# Shaping a minibinder against a putative pre-16S rRNA nuclease

The target is a putative pre-16S rRNA nuclease from Candidatus Azambacteria, or possibly one domain of it. The binding site spans a strand-and-loop segment near its N-terminus and an adjacent helical surface near its C-terminus. An 86-residue minibinder meets this site mainly through its first two helices.

Target sequence: MKYLGIDYGEKRIGIAVSDDNGMIAFPHATIENISSTLAEIKKICDAEKPVQIVIGMPMLIGEVSPFMRTIRMFGDALARFVQIPVVYENEIFTTKMATRDGAKKNTLDQSSAALILQSWIDRNRKKE

Starting binder: MSELLRKIEEYERRFAENAESFMVALLKISAADYLAEMYARTREERRRIRRFIDKAIDIIERSEYDDEEEKEEALEKLREIRRRLA

Co-folded model of the target and the binder:
């Protein structure tokens, strides 16, 4: 069972994909956030065939921001477009790490997506 | 042993494009924990997993990531897994 992780940004979107067993997340791609974004994500979904999409939600405690609403609208549209369920994972610490890592800019987005996805995988594996 | 080696090869290959990233090193903590849980039966298997862990430790120690507390926390997680494979 494969999973897809997404780090949504206003300009760029990081994509991660799990291994076939859904145990380890890997950075996959960084794409532009433009009018063709949903189609580009669909191409990845058609190739990797994930059963669940996990989108990072940058949350401050007790606050709902316009950006959080944008992410929710994006996730709803994506779920309808690819017909794959979407869930959200808190990413407060992942965003902080991305601004401090010395890696190249475009690899930071997909690495962030992988950390988001891995956090969800680890939490859900422990339930079983 | 052959399944462990395939997994290690797969993980090293798929991490290679971002091998110097502190964030990728954190993903290797989850990988090490999984490998230790599933494949650490023989002394040779434990040695191979320890080698995977030592590579991740080296990346973190050489990393330009500037939060020393987070680096030390990650290192301690890897060292704990490594100790279980002694």
């Amino acid at each position: 069972m494969k999973y897809l992780g997404i780090d949504y940004g206003e300009k760029r979107i990081g994509i991660a994909v799990s291994d076939d067993n859904g145990m380890i997340a890997f950075p996959h791609a960084t794409i532009e956030n433009i009018s063709s974004t949903l189609a580009e994500i669909k191409k990845i979904c058609d190739a990797e065939k994930p059963v669940q999409i996990v989108i990072g939600m940058p949350m401050l405690i007790g606050e709902v921001s316009p950006f959080m609403r944008t992410i929710r609208m994006f996730g709803d549209a994506l779920a309808r477009f690819v017909q794959i369920p979407v869930v959200y994972e808190n990413e407060i610490f992942t965003t902080k790490m991305a601004t401090r890592d010395g890696a190249k800019k475009n690899t930071l987005d997909q690495s962030s997506a992988a950390l988001i996805l891995q956090s969800w995988i680890d939490r859900n594996r422990k339930k079983e | 042993m052959s399944e462990l080696l395939r997994k290690i090869e797969e993980y090293e290959r798929r991490f290679a494009e971002n091998a110097e990233s502190f964030m990728v090193a954190l993903l290797k903590i989850s990988a090490a924990d999984y490998l230790a849980e599933m494949y650490a039966r023989t002394r040779e298997e434990r040695r191979r997993i320890r080698r995977f862990i030592d590579k991740a430790i080296d990346i973190i120690e050489r990393s330009e990531y500037d939060d020393e507390e987070e680096k030390e926390e990650a290192l301690e997680k890897l060292r704990e897994i490594r100790r279980r494979l002694a």

None of these binders has been made or assayed, so every structure and every effect on binding is a computed prediction. Each design makes one substitution in the current lead, the best binder so far, and is compared with it.

## The charged edges of the site

The first design puts glutamate in place of Lys7, a helix 1 residue that only grazes the target's Asp19 and Asn21. Predicted affinity is much lower, and the starting binder remains the current lead. Glu7 sits close to Asp19, so the likely cause is repulsion between negative charges. Even a residue with little direct contact can matter through its charge.

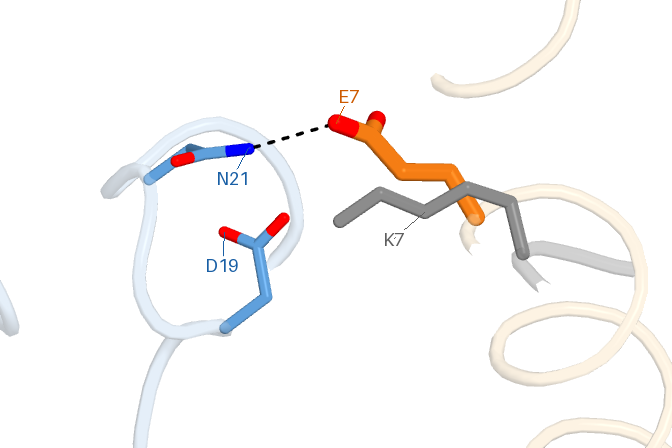
Glutamate in place of Lys7 near the target's Asp19 and Asn21, with the old side chain in gray, the new one in orange and target residues in blue. The close-ups each come from a single predicted structure, whose polar contacts are dashed; a bond that most other predictions lack is treated as absent in the text.

On helix 2, Ser30 rests against the target's Gln118 and hydrogen-bonds to Asp122. With lysine in its place, predicted affinity is higher, and this design becomes the current lead. Lys30 lies along both residues and forms a salt bridge with Asp122, a charge pairing that probably explains the gain. Elsewhere, the binder's Lys7 and Tyr11 engage the target's Asp19, and its Arg14 bonds to the backbone of the target's Val17. A salt bridge from the binder's Asp67 to the target's Arg100 disappears.

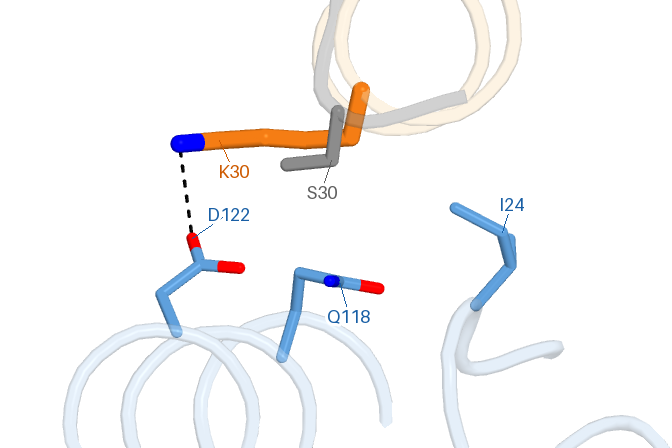
Lysine in place of Ser30, with the target's Ile24, Gln118 and Asp122.

Next comes glutamate in place of Ala19, which lies in the loop between the binder's first two helices and brushes the target's Lys104. Predicted affinity is about the same, so alanine stays. Glu19 only skims the target's Thr107 and makes no steady bridge to the lysine. A nearby opposite charge seems to offer little here.

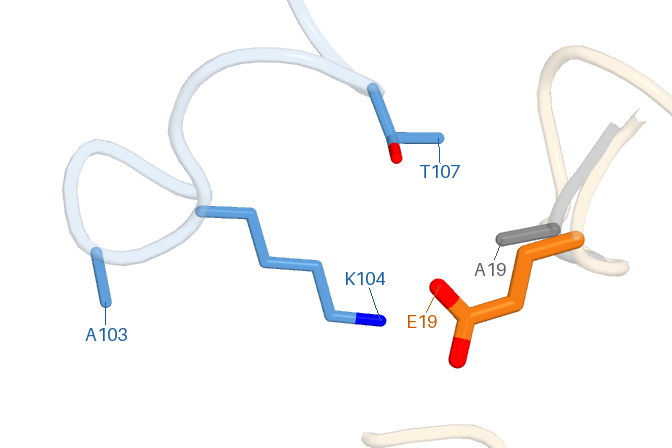
Glutamate in place of Ala19, with the target's Ala103, Lys104 and Thr107.

Farther along helix 2, Glu37 forms a salt bridge with the target's Arg125 in the current lead. Substituting methionine lowers predicted affinity, and the design is set aside. Met37 finds no lasting partner, and the missing charge pair is the simplest explanation. The binder's Phe22 does gain contact with the target's Met97, but its Tyr34 leaves the target's Ile24 and its Arg14 loses a hydrogen bond to the backbone of the target's Ser18.

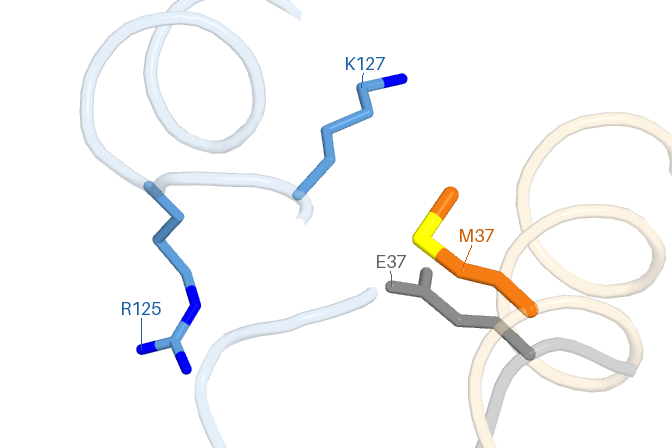
Methionine in place of Glu37, with the target's Arg125 and Lys127.

## The central face of helix 2

The binder's Ala31 sits against the target's Ile24, and the next design has glycine in its place. Predicted affinity is much lower, so alanine is retained. The modelled complex is too uncertain for its contacts to be read. Glycine removes the methyl group that meets Ile24 and also tends to destabilize helices, and either effect could contribute.

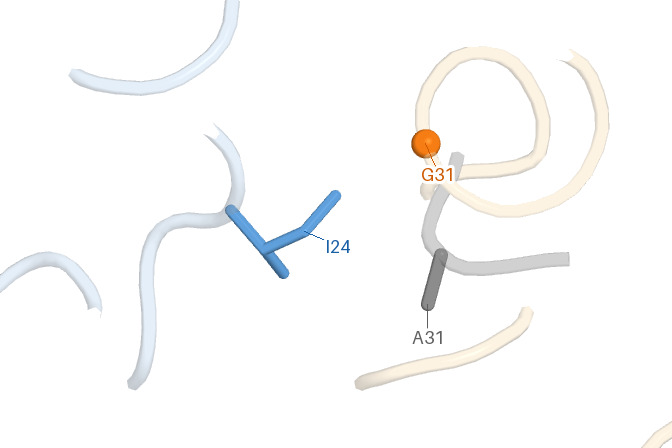
Glycine in place of Ala31, with the variant overlaid on the earlier design's pose beside the target's Ile24.

Near the start of helix 2, histidine goes in place of the binder's Met23, which nestles among the target's Met97, Ser111, Ser112 and Leu115. This design has higher predicted affinity and becomes the current lead, carrying both His23 and Lys30. The histidine gives up Met97, keeps the other neighbours and hydrogen-bonds to Ser111. With its serine hydroxyls, this patch probably suits a polar side chain better than a hydrophobic one.

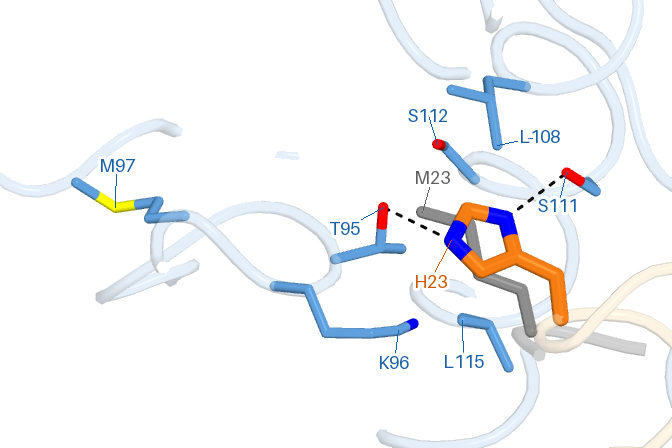
Histidine in place of the binder's Met23, with target residues including Met97, Ser111, Ser112 and Leu115.

One turn along, the binder's Leu27 fills a largely nonpolar pocket lined by the target's Ala25, Pro27, Ala114, Leu115 and Gln118. When phenylalanine takes its place, predicted affinity is far lower, and leucine stays. The ring still touches most of the pocket but loses Ala25, and the binder shifts. Its His23 loses the bond to Ser111 and the contact with Ser112, while its Arg14 lets go of the target's Val17. The ring appears too bulky to fit without displacing its surroundings.

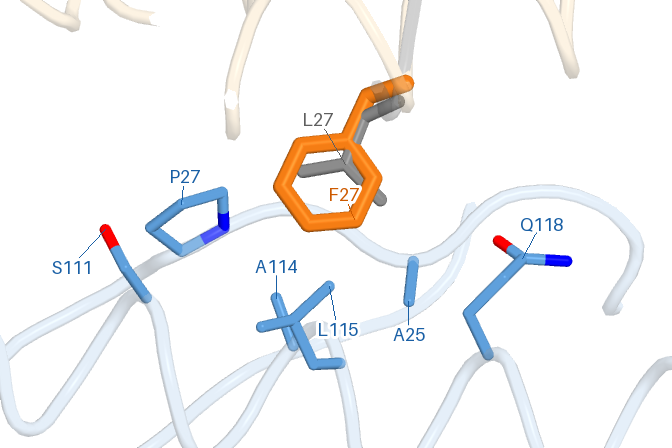
Phenylalanine in place of Leu27, with target residues including Ala25, Pro27, Ala114, Leu115 and Gln118.

## Helix 1 and the neighbouring helix 2 contacts

Near the binder's N-terminus, Glu3 makes only glancing contact with the target's Asn21. Arginine in its place leaves predicted affinity essentially unchanged, and the current lead stands. Arg3 has no consistent target contact. This position probably lies too far from the target's acidic residues for a charge reversal to count.

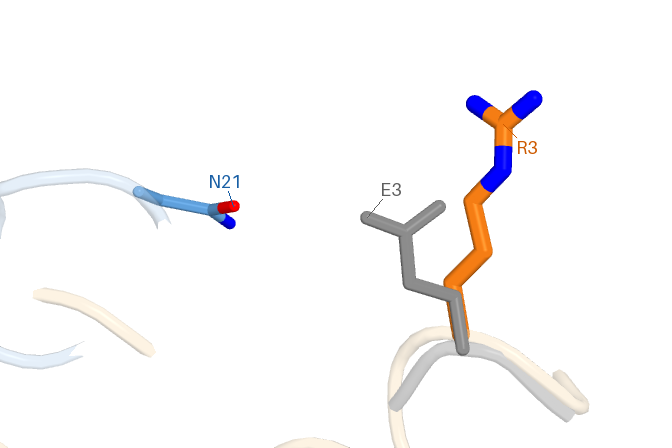
Arginine in place of Glu3, with the target's Asn21.

The next substitution is histidine in place of Arg14, which lies against the target's Phe26 and hydrogen-bonds to the backbone of Val17. Predicted affinity is lower, so arginine is kept. His14 preserves the Phe26 contact but not the hydrogen bond. Being shorter and mostly uncharged, it likely lacks both the reach to that backbone and arginine's attraction to the acidic loop nearby.

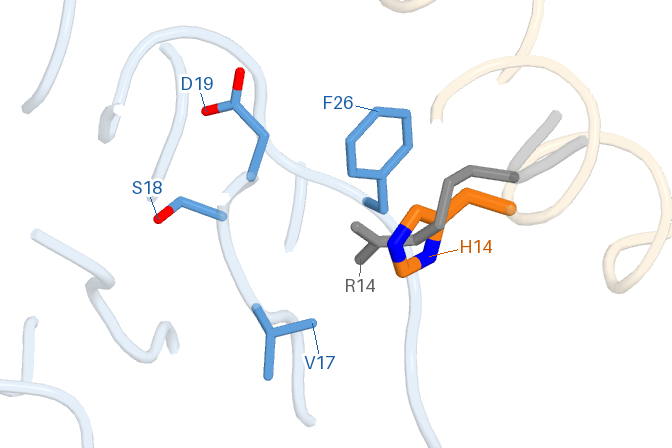
Histidine in place of Arg14, with the target's Val17, Ser18, Asp19 and Phe26.

Back on helix 2, leucine goes in place of His23, which bonds to the target's Ser111 and touches Ser112 and Leu115. The result is a much lower predicted affinity, and histidine remains. Leu23 touches Ser111 and Leu115 but offers no polar group. The binder's Leu26 loses Leu115, and its Leu27 trades the target's Pro27 and Ala114 for Ile24 and Phe26. A branched hydrophobic side chain seems to suit the serine patch poorly and to unsettle the adjoining pocket.

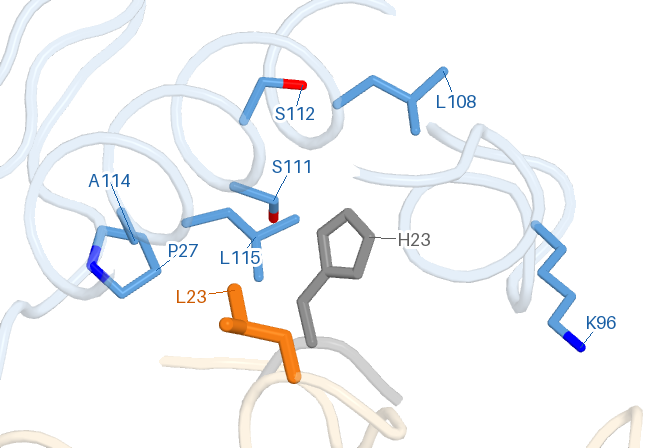
Leucine in place of His23, with target residues including Ser111, Ser112, Ala114 and Leu115.

Phe15 on helix 1 leans on the target's Phe26. Tyrosine in its place gives lower predicted affinity and is not carried forward. Tyr15 keeps Phe26, reaches Pro27 and hydrogen-bonds to the backbone of Ala25. Meanwhile, the binder's Tyr11 loses its hold on the target's Asp19, although the binder's Glu10 also escapes the like charge of the target's Asp20. Accommodating the hydroxyl may cost more than the new bond returns, but these mixed changes do not settle the cause.

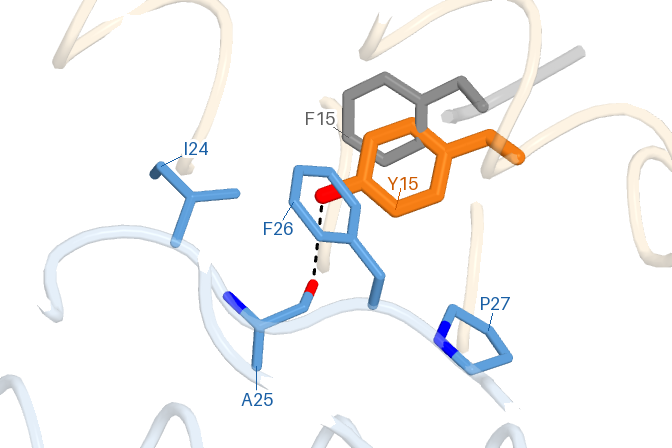
Tyrosine in place of Phe15, with the target's Ile24, Ala25, Phe26 and Pro27.

Another design has tyrosine in place of Lys30, the residue that lies along the target's Gln118 and pairs with Asp122. Predicted affinity is far lower, and the current lead keeps its lysine. Tyr30 touches the same residues but cannot form the salt bridge. This suggests that complementing the charge of Asp122 matters more than covering the surface.

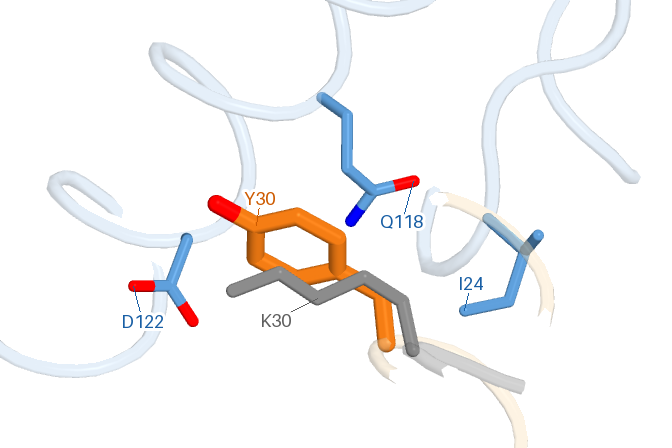
Tyrosine in place of Lys30, with the target's Ile24, Gln118 and Asp122.

Asparagine then goes in place of His23, the binder's partner for the target's Ser111, Ser112 and Leu115. There is no clear change in predicted affinity, so histidine stays. Asn23 loses Ser112 but still bonds to Ser111 and touches Leu115. A small polar amide can apparently do the work of the histidine ring.

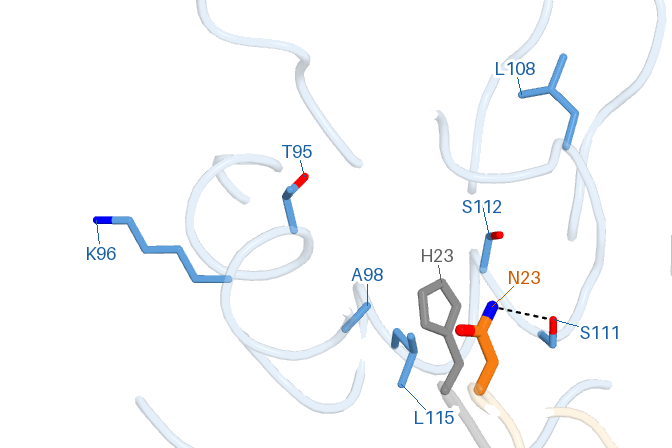
Asparagine in place of His23, with target residues including Ser111, Ser112 and Leu115.

On helix 1, glutamate is tried in place of Arg14, with its contacts to the target's Phe26 and Val17 backbone. Predicted affinity is much lower, and the substitution is dropped. Glu14 still meets Phe26, but the backbone bond is gone and the binder changes position. Its Asn18, His23 and Leu27 lose the target's Pro27, Ser112 and Ala114, respectively. Glutamate cannot donate arginine's hydrogen bond and brings negative charge toward the acidic loop, which may explain why it fares worse than histidine.

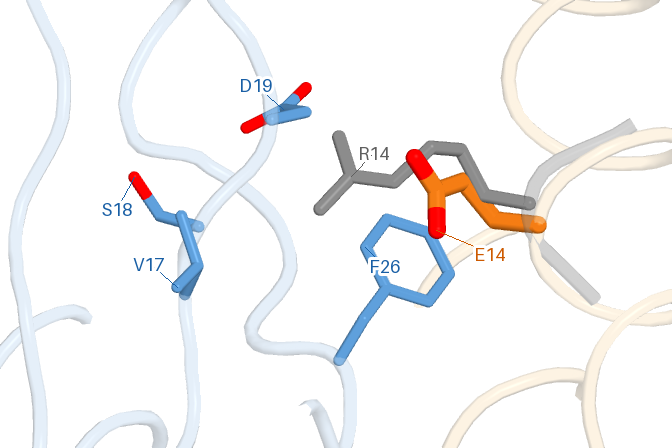
Glutamate in place of Arg14, with the target's Val17, Ser18, Asp19 and Phe26.

## The binder's loops and the start of helix 2

Phe22, at the start of helix 2, has no persistent target contact in the current lead. With tyrosine in its place, predicted affinity is about level, and phenylalanine is retained. Tyr22 does not engage the target either, so its hydroxyl presumably has little to help or hinder.

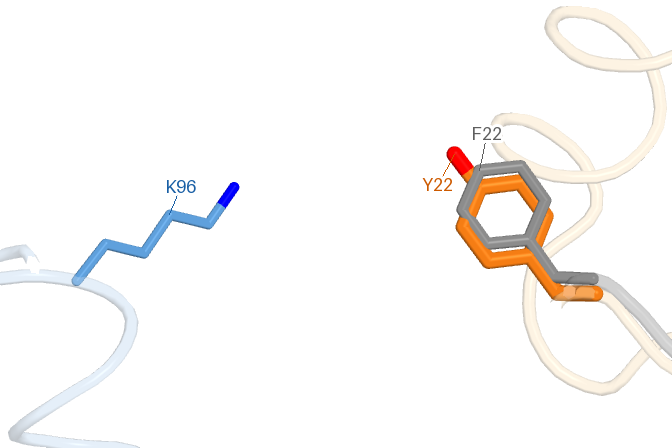
Tyrosine in place of Phe22, with the target's Lys96.

In a more distant binder loop, glutamate goes in place of Asp66, which touches the target's Arg100 in the starting binder but has no stable contact in the current lead. Predicted affinity hardly changes, and aspartate stays. Glu66 is also out of contact. The binder's Glu70 gains a salt bridge with Arg100, but this peripheral pairing seems to add little.

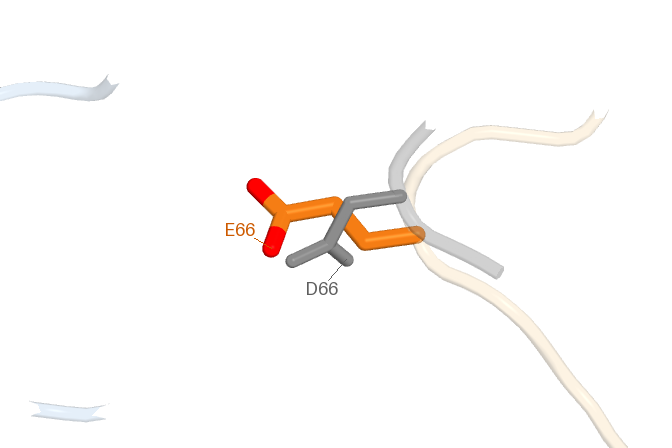
Glutamate in place of Asp66, with no target residue close enough to be drawn.

The next design puts aspartate in place of His23, against the target's Ser111, Ser112 and Leu115. Its predicted affinity is about the same, leaving the current lead as it is. Asp23 touches Ser111 and Leu115 without the hydrogen bond to Ser111, so that bond cannot be the whole explanation at this position. Histidine, asparagine and aspartate all do better than methionine or leucine, which points to polarity, perhaps together with shape.

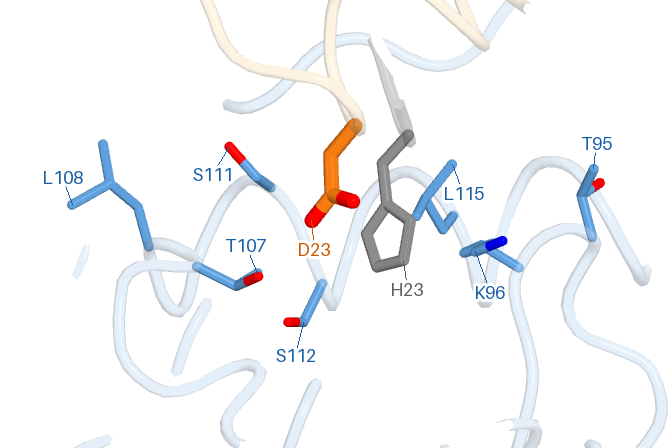
Aspartate in place of His23, with target residues including Ser111, Ser112 and Leu115.

The binder's Asn18, in the loop after helix 1, rests on the target's Pro27. Valine in its place leaves predicted affinity much as it was and is not adopted. Val18 makes the same contact, suggesting that a modest side chain, polar or not, is enough here.

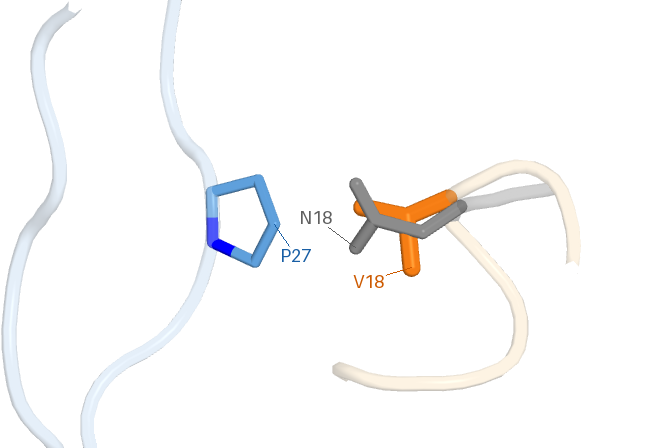
Valine in place of Asn18, with the target's Pro27.

Valine also goes in place of Leu27, in the pocket formed by the target's Ala25, Pro27, Ala114, Leu115 and Gln118. Predicted affinity is lower, so leucine is kept. Val27 loses those contacts and touches only the target's Phe26. The binder's His23 comes away from Ser111 and Ser112, and its Leu26 from Leu115, while its Glu10 gains contacts with the target's Asp19 and Asp20. Valine seems too short for a pocket in which phenylalanine seems too large.

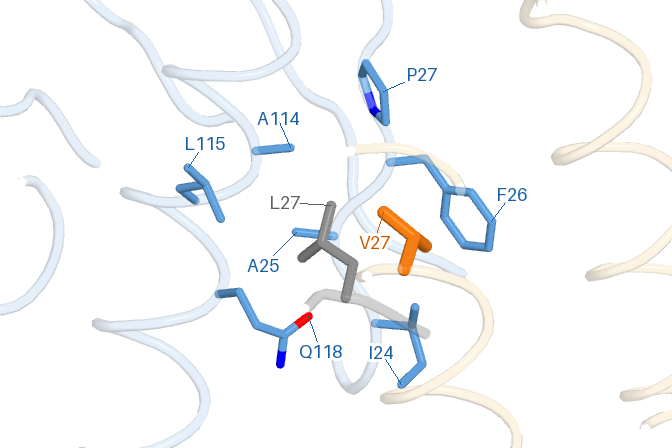
Valine in place of Leu27, with target residues including Phe26, Pro27, Ala114, Leu115 and Gln118.

## The complex as a whole

The best design carries lysine in place of Ser30 and histidine in place of Met23. Its predicted affinity is much higher than that of the starting binder, and its interface is modelled with confidence.

Final binder: MSELLRKIEEYERRFAENAESFHVALLKIKAADYLAEMYARTREERRRIRRFIDKAIDIIERSEYDDEEEKEEALEKLREIRRRLA

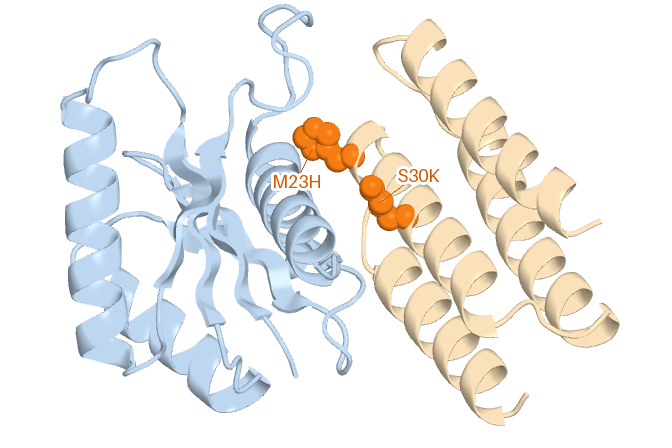
The whole final complex, with the target in pale blue, the binder in pale orange and the substituted side chains, His23 and Lys30, as orange spheres.

## What this target wants from a binder

The predictions favor a closely fitted nonpolar centre. On the binder, that means leucine at position 27, rather than a larger or smaller side chain, and alanine rather than glycine at 31. Phenylalanine is preferred to tyrosine at 15, against the target's Phe26. The binder's Tyr11, Leu26 and Tyr34 also contribute contacts, though no substitution probes them.

Around this centre, the predictions favor matching polarity and charge. Binder position 23 calls for a polar residue facing the target's Ser111, with histidine, asparagine and aspartate about equal. Lys30 complements the target's Asp122, Glu37 its Arg125 and Lys7 its Asp19, while Arg14 reaches the backbone of the target's Val17. The substitutions tried at binder positions 3, 18, 19, 22 and 66 make little predicted difference.

The changes to avoid, according to these predictions, are negative charge at binder positions 7 and 14, hydrophobic side chains at 23, loss of the charge pairs at 30 and 37, and anything that unseats Leu27 from its pocket.